# Antibody Fv against an Actinomadura helix-turn-helix protein, mutation by mutation

The target is a helix-turn-helix domain protein from Actinomadura; the sequence may be one domain of it.

Target sequence: MSDRHDPDSISGEPTDDATNELRVYTVLEVAELLGVSRDTVFALLRTGELRSIRIRERGRRVTHGQLRAYLKRREDAADSDSA

Starting antibody, numbered sequentially along each chain: VH: QVQLQQSGSELVRPGASVKLSCKASGYTFTRYQMHWVKQRPGQGLEWIGTIIPLLDIAYYDEKFKNKATLTVDTSSSTAFMQLSSLTSEDSAVYFCTRLQGGGSGPYSLRYWGQGTLVTVSA VL: QAVVTQESALTTSPGETVTLTCRSSTGAVTTSKYANWVQEKPDHFFTGLIGDTNNRVPGVPARFSGSLIGHKAALTITGAQTEDESVYFCALLTGLNAVFGGGTKLTVL

A model of the two together, with the target as the first chain:
């Protein structure tokens, strides 16, 4: 068994909010963080519920701020619906 | 190999608090949700909540919002659950379990810690 | 929140096919619930078997399969073996929360 972690991540990732504000996430990373399928993330992007940016040559990315805004809106909706 | 090593059993008095730990290894700790689950004898599993370590954001079942607090220490790859104002109803085995999803496998609660027994006794 | 209901107990024999089910109080179980099946063996040893409805966790024997049947999630064991005697829990996930069923005790005689 390899003792290496995912090469895109390392133990002790930044917890500083300023550093996190600059982070961008792939659709796959968003899916992992939210515990949903990639198709669900694409659906969220298509409906506009989750915002994103395009980075030339690299494609669509979700910024840290966009991800946190999405989560905040979801929390607010859940509180209203008691769902 | 992914491993979730939980802290040892706790014998505590009513009204006290306890902080349980779940040390993760063998994967990138910050990428995956960590879930916490309660099992009382003769009862099924109760979901307590989840934390997204990279974001340091936790979500709780309504029943546990005023009982449990989930935190992480990313530098040690450890998730914590504090249980407050303990009563006999809190006597149970508590598990951490990691959600696997996104890119590389099924969206599953694949990996489980060995459990921590908490006994609340007067 | 949803209540998730499973058979409390089922009995089967080696070589037979048995299906465990998982129902939600809020309606049909769809793929958006990412149905999970986990196995509990003695001394609180839990392992995941199936996630996302029908995706077998690597290393889980092929006799285990997941599906949606009649608005329920289902775990089917095709050709049950004596080692499959365990408690099986269903969990329904919505990305940021989960609800577990009460568990099915499977006896293999």
């Amino acid at each position: 068994m390899s003792d290496r972690h995912d090469p895109d991540s390392i133990s002790g990732e930044p917890t500083d909010d300023a550093t996190n504000e600059l982070r961008v996430y792939t659709v796959l990373e968003v899916a992992e963080l939210l515990g949903v399928s990639r198709d669900t993330v694409f659906a969220l992007l298509r409906t506009g519920e989750l915002r994103s940016i395009r980075i030339r040559e690299r494609g669509r990315r979700v910024t840290h701020g966009q991800l946190r805004a999405y989560l905040k809106r979801r929390e607010d909706a859940a509180d209203s619906d008691s769902a | 190999q992914v491993q979730l090593q939980q802290s040892g059993s706790e014998l505590v008095r009513p009204g006290a608090s306890v902080k349980l730990s779940c040390k993760a290894s063998g994967y990138t700790f910050t990428r995956y949700q960590m879930h916490w689950v309660k099992q009382r004898p003769g009862q099924g599993l109760e979901w307590i909540g989840t934390i997204i370590p990279l974001l340091d954001i936790a979500y709780y079942d309504e029943k546990f919002k005023n009982k449990a607090t989930l935190t992480v220490d990313t530098s040690s790859s450890t998730a914590f659950m504090q249980l407050s104002s303990l009563t006999s109803e809190d006597s149970a085995v508590y598990f951490c379990t990691r959600l696997q999803g996104g890119g590389s496998g099924p969206y599953s609660l694949r990996y489980w810690g060995q459990g921590t027994l908490v006994t609340v006794s007067a | 929140q949803a209540v998730v209901t499973q058979e409390s107990a089922l009995t089967t024999s080696p070589g037979e096919t048995v299906t465990l089910t998982c129902r939600s109080s809020t309606g049909a179980v769809t793929t958006s619930k990412y149905a999970n099946w986990v196995q509990e063996k003695p001394d609180h040893f839990f392992t995941g078997l199936i996630g996302d409805t029908n995706n077998r966790v690597p290393g889980v024997p092929a006799r285990f399969s997941g599906s949606l049947i009649g608005h329920k999630a289902a775990l089917t064991i095709t050709g049950a073996q004596t080692e499959d005697e365990s408690v099986y829990f269903c969990a329904l996930l919505t990305g940021l929360n989960a609800v577990f069923g009460g568990g099915t005790k499977l006896t293999v005689l």

Nothing here was tested at the bench: the structures and the effects on binding all come from a model.

## The target's Gly35–Ser37 loop

The first design carried the VL mutation Y34L, in CDR-L1. Predicted binding was weaker, so the template stayed as it was. Tyr34 had packed against the target's Val36 and Ser37, with side-chain hydrogen bonds to the Ser37 backbone and to Thr40. Leu34 only grazed Gly35, and the whole binder shifted. A likely reason is that Leu cannot form those hydrogen bonds.

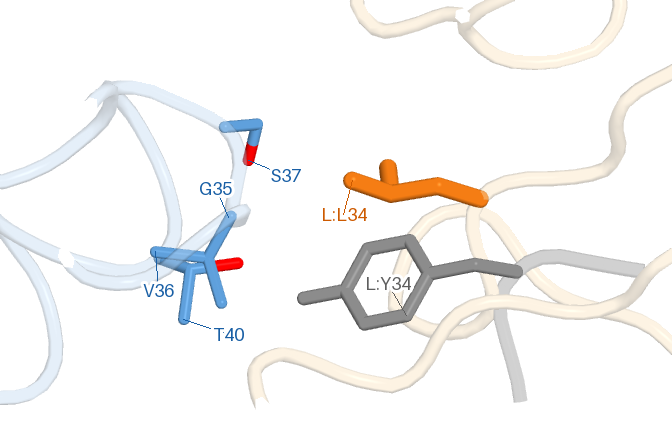
Close-up of VL Y34L: old side chain gray, new one orange, target residues Gly35, Val36, Ser37 and Thr40 blue. Only one of the repeated predictions is pictured each time, with dashes for its possible hydrogen bonds; only those that persist from model to model count as bonds in the text.

Next came VH G102Y with VL Y34R/L96Q. Predicted affinity decreased sharply, and the template was kept. VH Gly102, in CDR-H3, had lightly touched the target's Leu28, Ala31, Glu32 and Val36, while VL Leu96, in CDR-L3, had packed on Arg74. The model could not place the new design with confidence, so there are no new contacts to compare. The bulk of Tyr where Gly had been may have contributed, but the three mutations cannot be separated.

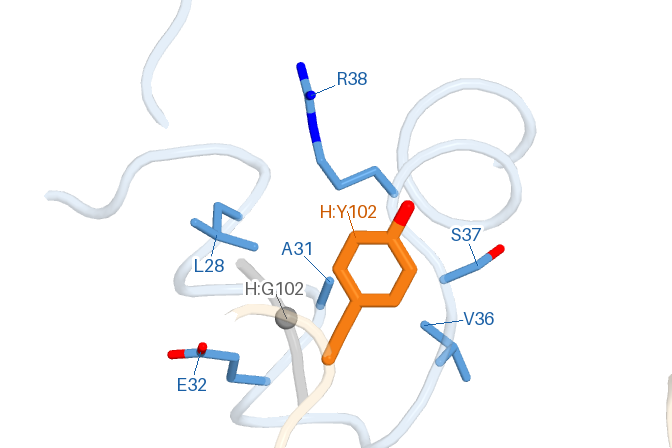
Close-up of VH G102Y with target residues Leu28, Ala31, Glu32, Val36, Ser37 and Arg38.

The third design paired VH I57V, in CDR-H2, with VL G95Q, in CDR-L3. Predicted binding was essentially unchanged, and neither mutation was kept. Ile57 had packed on the target's Arg68; the smaller Val57 made only light contact with Arg68 and Glu75. Gly95 had little contact with the target, whereas Gln95 packed on Val36, Tyr70 and Arg74 and hydrogen-bonded to the last two. Perhaps the gain in one chain offset the loss in the other.

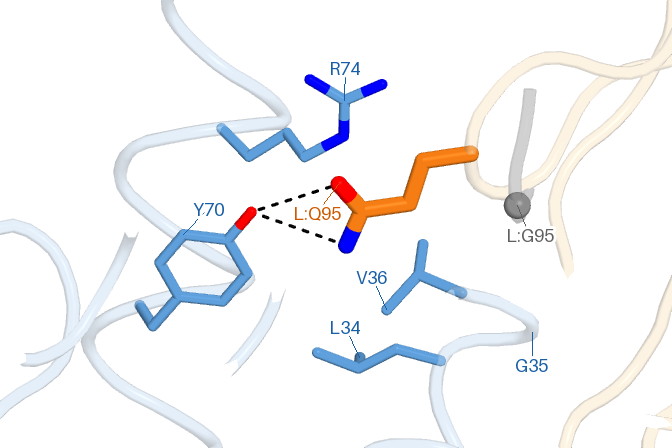
Close-up of VL G95Q with target residues Leu34, Gly35, Val36, Tyr70 and Arg74.

Two CDR-H3 mutations followed, VH G101Q/Y107R. The pair was predicted to weaken binding, and the template did not change. Tyr107 had packed on the target's Val36 and Ser37 and hydrogen-bonded to the Val36 backbone. Arg107 packed on Gly35 and Val36 and hydrogen-bonded to both backbones, while Gln101 packed on Glu32, which Gly101 had hardly touched. Elsewhere, VH Tyr59 lost its hydrogen bond to Glu75 and VL Tyr34 its packing on Ser37. With contacts both gained and lost, the result has no clear explanation.

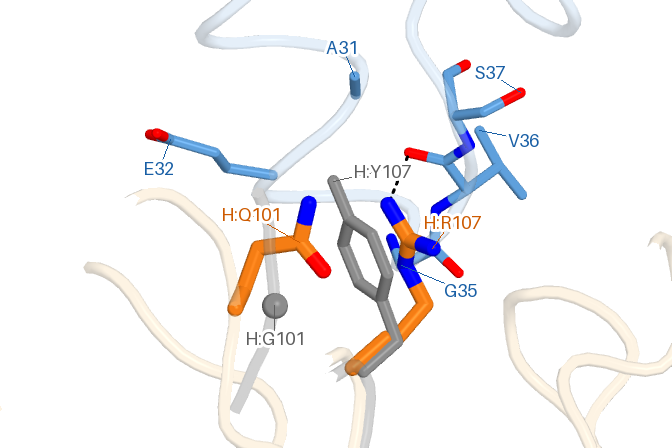
Close-up of VH Y107R/G101Q, the old binder laid onto the new pose, with target residues Ala31, Glu32, Gly35, Val36 and Ser37.

## CDR-H1 and the Glu32–Leu34 stretch

VH R31Q/Q33R changed two CDR-H1 residues. Predicted affinity decreased, and the template stayed. Arg31 had formed a salt bridge with the target's Glu32; Gln31 only brushed Glu32 and Leu33. Gln33 had hydrogen-bonded to the backbones of Leu33 and Leu34, whereas Arg33 packed on both but hydrogen-bonded only to the Leu34 backbone. The binder also shifted, and VH Ile52 lost its packing on Leu33. Losing the positive charge opposite Glu32 is a plausible cause, though position 33 changed too.

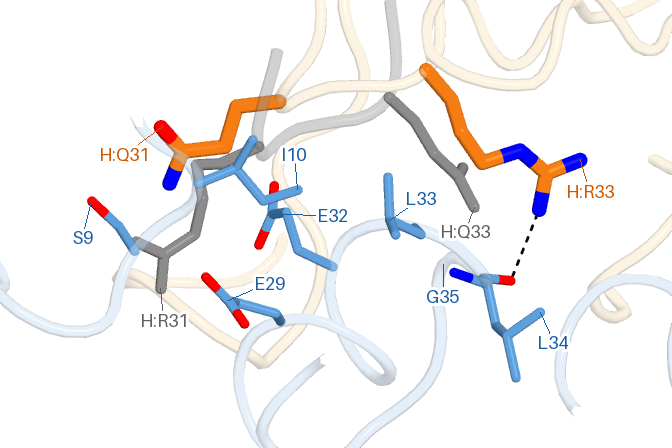
Close-up of VH Q33R/R31Q with target residues Ser9, Ile10, Glu29, Glu32, Leu33, Leu34 and Gly35.

The same two positions then became Asn and Ser, VH R31N/Q33S. Predicted binding was much weaker, and the template was retained. The starting contacts were again the Arg31 salt bridge and the Gln33 hydrogen bonds, but this time the model found no trustworthy placement. Both replacements are shorter, and Asn has no charge to offer Glu32, which may explain the drop.

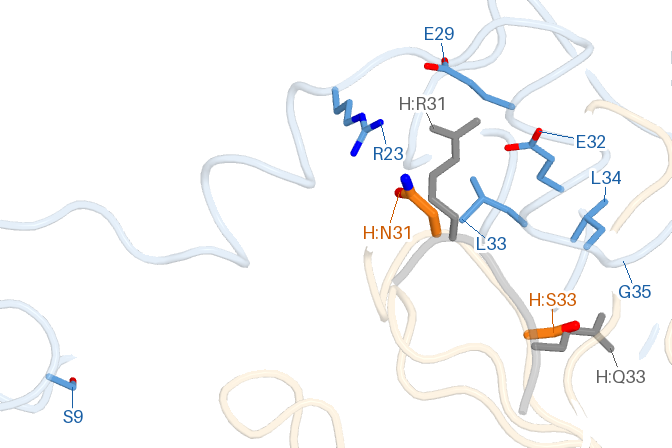
Close-up of VH R31N/Q33S with target residues Ser9, Arg23, Glu29, Glu32, Leu33, Leu34 and Gly35.

## CDR-L3, CDR-H2 and the Tyr70–Glu75 helix

The VL mutation T94Q was tried alone. It was predicted to weaken binding severely, so Thr94 stayed in the template. Thr94 had reached the target's Arg74 through a backbone hydrogen bond. The Gln94 design had no reliable placement, and the contacts do not show why this one change should cost so much.

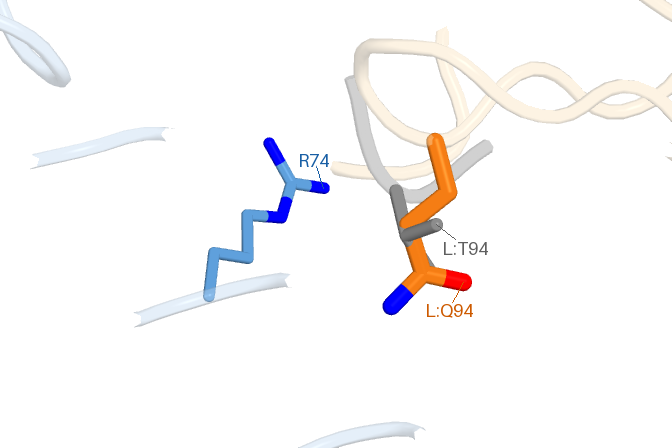
Close-up of VL T94Q with target residue Arg74.

VH I57V/Y59R/Y107R combined two CDR-H2 mutations with one in CDR-H3. Predicted binding was stronger, and all three became part of the template. Val57 packed on the target's Arg68 and Leu71. Tyr59 had packed on Glu75 and hydrogen-bonded to it; Arg59 kept the packing and hydrogen-bonded to the Leu71 backbone instead. Arg107 packed on Gly35 and Val36 without Tyr107's hydrogen bond. A positive side chain beside Glu75 makes chemical sense, but no single mutation can be credited, and Y107R had already appeared in a weaker design.

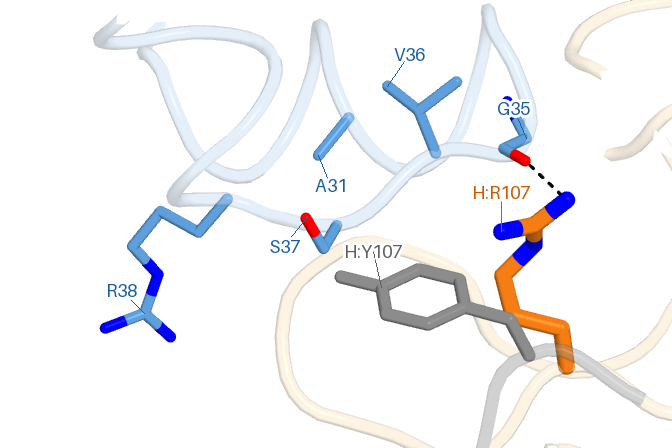
Close-up of VH Y107R with target residues Ala31, Gly35, Val36, Ser37 and Arg38.

VH R110Q, in CDR-H3, was then joined by VL G95Q. Predicted affinity increased, and both mutations were carried forward. Neither Arg110 nor Gln110 had a lasting contact with the target. Gln95 packed on Leu34, Val36, Tyr70 and Arg74, with side-chain hydrogen bonds to Tyr70 and Arg74, where Gly95 had offered little. VH Arg107 also gained a hydrogen bond to the Val36 backbone. The polar reach of Gln95 is the most visible gain, though the pair was never split.

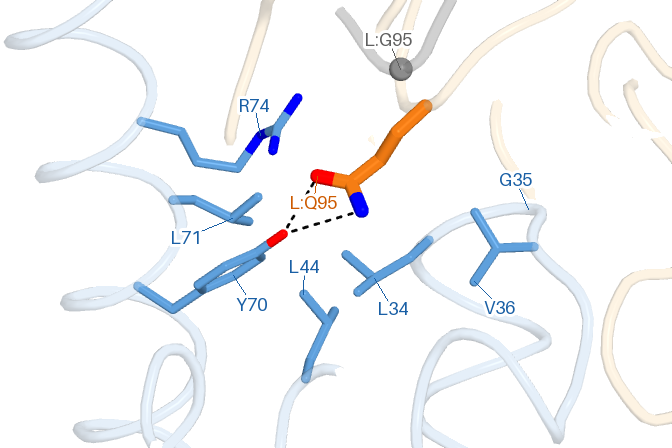
Close-up of VL G95Q with target residues Leu34, Gly35, Val36, Leu44, Tyr70, Leu71 and Arg74.

## CDR-H2 between Leu33 and Leu71

The next design carried VH L55D/V57L/G101K. Predicted binding was far weaker, and the template held. Leu55 had packed on the target's Tyr25 and Leu67 and made a backbone hydrogen bond to Arg68; Val57 had packed on Leu71, and Gly101 had lightly touched Glu32. No confident arrangement emerged for the variant. A charged Asp probably suits the surroundings of Tyr25 and Leu67 poorly, but the other two changes may share the blame.

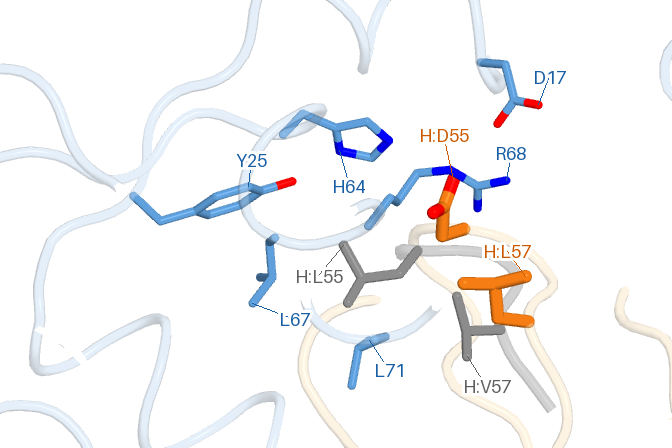
Close-up of VH L55D/V57L, the variant laid onto the earlier design's pose, with target residues Asp17, Tyr25, His64, Leu67, Arg68 and Leu71.

VH I52L was a single, conservative mutation in CDR-H2. Even so, predicted affinity fell steeply, and Ile52 was kept. Both Ile52 and Leu52 packed on the target's Leu33. Elsewhere, VH Arg31 lost its salt bridge with Glu32, while VH Gly101 and Gly103 gained backbone hydrogen bonds to that same residue. These changes do not account for so large a drop.

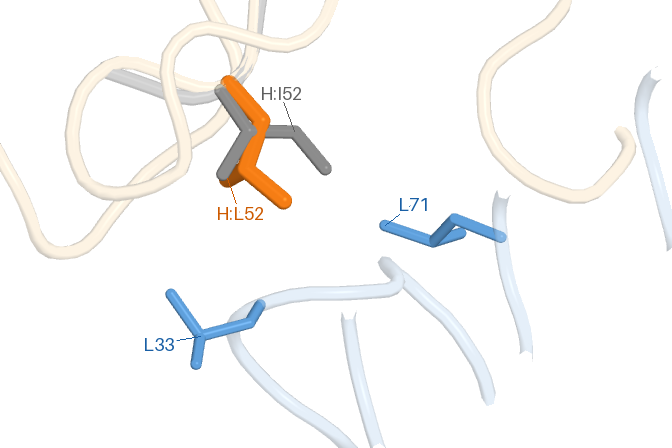
Close-up of VH I52L, the old binder laid onto the new pose, with target residues Leu33 and Leu71.

VH R59Y with VL Q95G restored the starting residue at both positions. Predicted binding was weaker, so Arg59 and Gln95 remained. In the template, Arg59 formed a salt bridge with the target's Glu75 and hydrogen-bonded to the Leu71 backbone; Tyr59 made only light contact with either. Gly95 gave up the packing and hydrogen bonds that Gln95 had made with Tyr70 and Arg74. Losing polar and charged contacts fits the result, without showing which reversal mattered more.

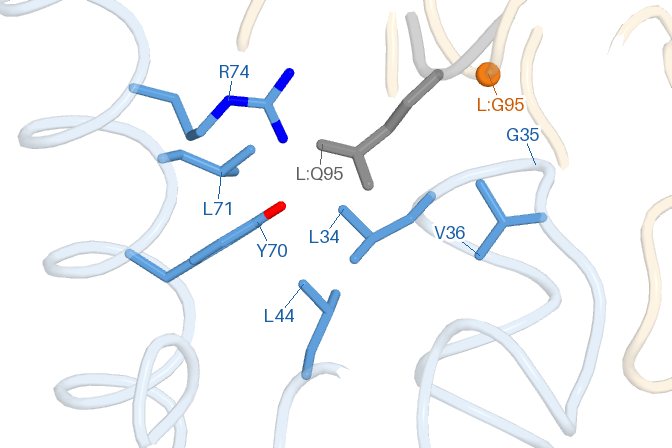
Close-up of VL Q95G with target residues Leu34, Gly35, Val36, Leu44, Tyr70, Leu71 and Arg74.

VH L55Y/G101P came together with VL Q95N. The combination was predicted to weaken binding greatly, and the template was unchanged. At stake were Leu55's packing on the target's Tyr25 and Leu67, Gly101's light touch on Glu32, and Gln95's contacts with Tyr70 and Arg74. The model again gave no dependable placement. Tyr may be too large where Leu55 sat, but the design cannot isolate that effect.

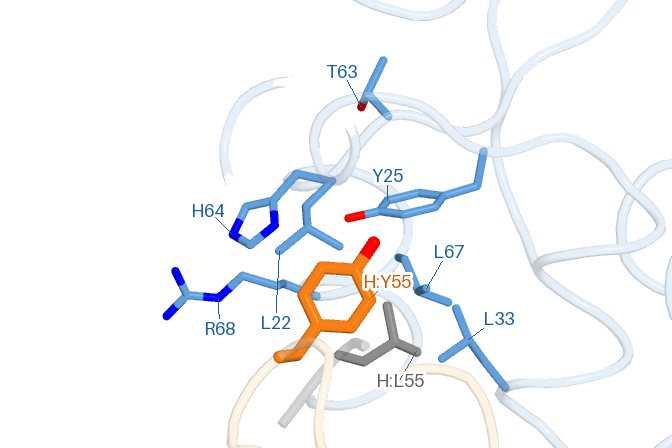
Close-up of VH L55Y with target residues Leu22, Tyr25, Leu33, Thr63, His64, Leu67 and Arg68.

## CDR-H1 by Glu29 and Glu32, CDR-L3 by Arg74

VH R31K was tested alone. Predicted affinity barely moved, and Arg31 stayed in the template. Arg31 had formed salt bridges with the target's Glu29 and Glu32, although it also sat near the like-charged Arg23. Lys31 only skimmed Glu32 and Leu33. Keeping a positive charge in this acidic neighborhood may be why the lost contacts cost so little.

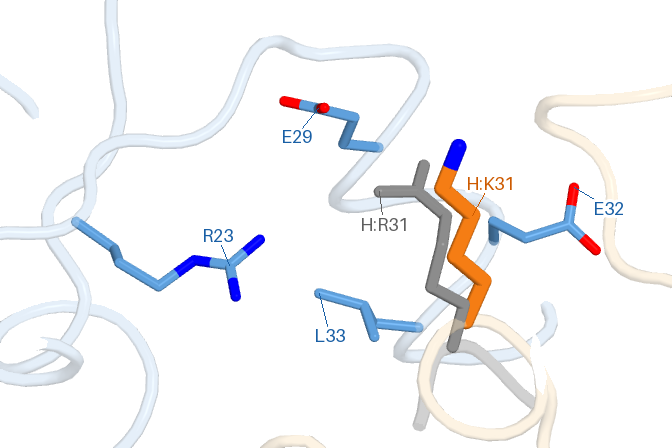
Close-up of VH R31K with target residues Arg23, Glu29, Glu32 and Leu33.

VH T30F/R31H/R59M altered CDR-H1 and CDR-H2 together. Predicted binding was much weaker, and none of the three was adopted. Phe30, like Thr30, only grazed the target's Leu33. His31 lost the salt bridges to Glu29 and Glu32. Met59 packed on Arg74 and Glu75 but gave up Arg59's salt bridge with Glu75 and its hydrogen bond to the Leu71 backbone. Met's lack of charge offers a partial explanation, with the three effects still entangled.

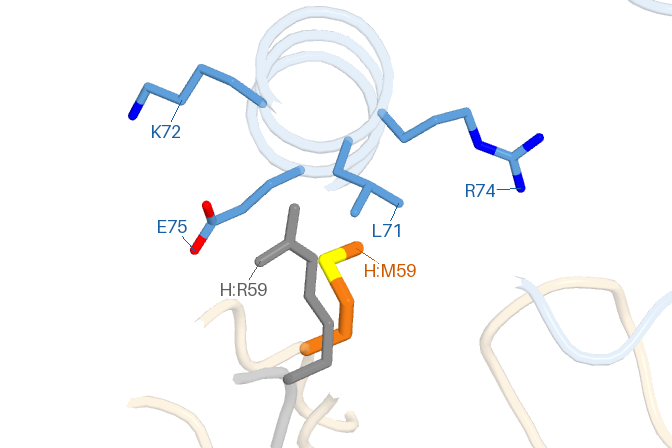
Close-up of VH R59M with target residues Leu71, Lys72, Arg74 and Glu75.

VL T94D was another single mutation. Predicted binding was stronger, and Asp94 entered the template. Thr94 had no lasting contact in that template, whereas Asp94 formed a salt bridge with the target's Arg74. VL Gln95 lost its hydrogen bond to Arg74 and some packing, while VH Asp56 gained a backbone hydrogen bond to Arg68. Opposite charges at Asp94 and Arg74 are the simplest explanation, and one that neutral Gln94 could not match.

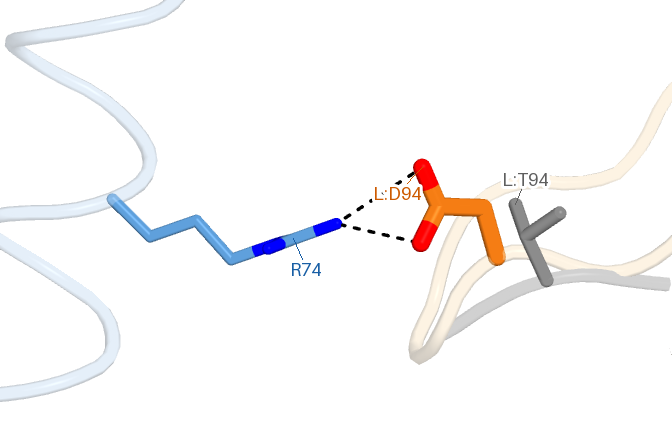
Close-up of VL T94D with target residue Arg74.

That last design was the best overall, with predicted binding far stronger than the starting antibody's. It carries VH I57V/Y59R/Y107R/R110Q and VL T94D/G95Q.

Final sequence: VH: QVQLQQSGSELVRPGASVKLSCKASGYTFTRYQMHWVKQRPGQGLEWIGTIIPLLDVARYDEKFKNKATLTVDTSSSTAFMQLSSLTSEDSAVYFCTRLQGGGSGPRSLQYWGQGTLVTVSA VL: QAVVTQESALTTSPGETVTLTCRSSTGAVTTSKYANWVQEKPDHFFTGLIGDTNNRVPGVPARFSGSLIGHKAALTITGAQTEDESVYFCALLDQLNAVFGGGTKLTVL

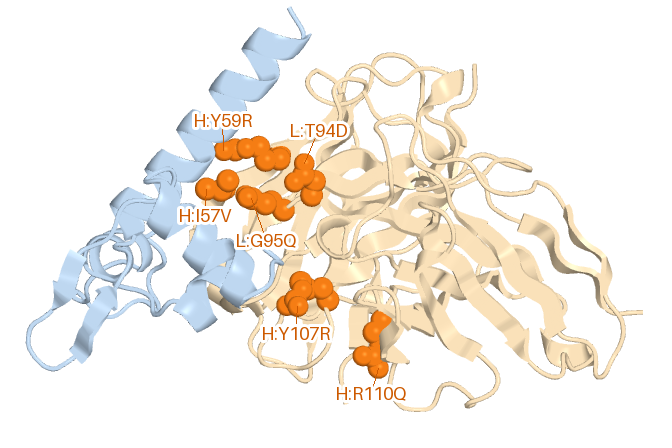
The whole final complex, target pale blue and binder pale orange, with the side chains that differ from the start shown as orange spheres.

## What this target wants from a binder

The predictions favor matching charge at several points. VL position 94 has the clearest evidence: alone, Asp helped beside Arg74 and Gln hurt badly. VH position 31 seems to want a positive side chain near Glu29 and Glu32, since Lys was tolerated alone, while Gln, Asn and His appeared only in weaker combinations. Arg at VH 59 suits Glu75, though it was never tested by itself.

The greasy contacts look less forgiving. Ile at VH 52, against Leu33, is best left alone, as even Leu was costly. Leu at VH 55, near Tyr25 and Leu67, also looks worth keeping; Asp and Tyr both failed to help, but always in company.

Around the Gly35–Ser37 loop, the predictions favor Tyr at VL 34, which both packs and hydrogen-bonds. Gln at VH 33 also appears useful for its hydrogen bonds to the Leu33 and Leu34 backbones. Gln at VL 95 reaches Tyr70 and Arg74, but its benefit depended on the accompanying changes, as did that of Arg at VH 107. Replacing VH Gly101 or Gly102 appeared only in weaker designs, so caution there is reasonable, not proven.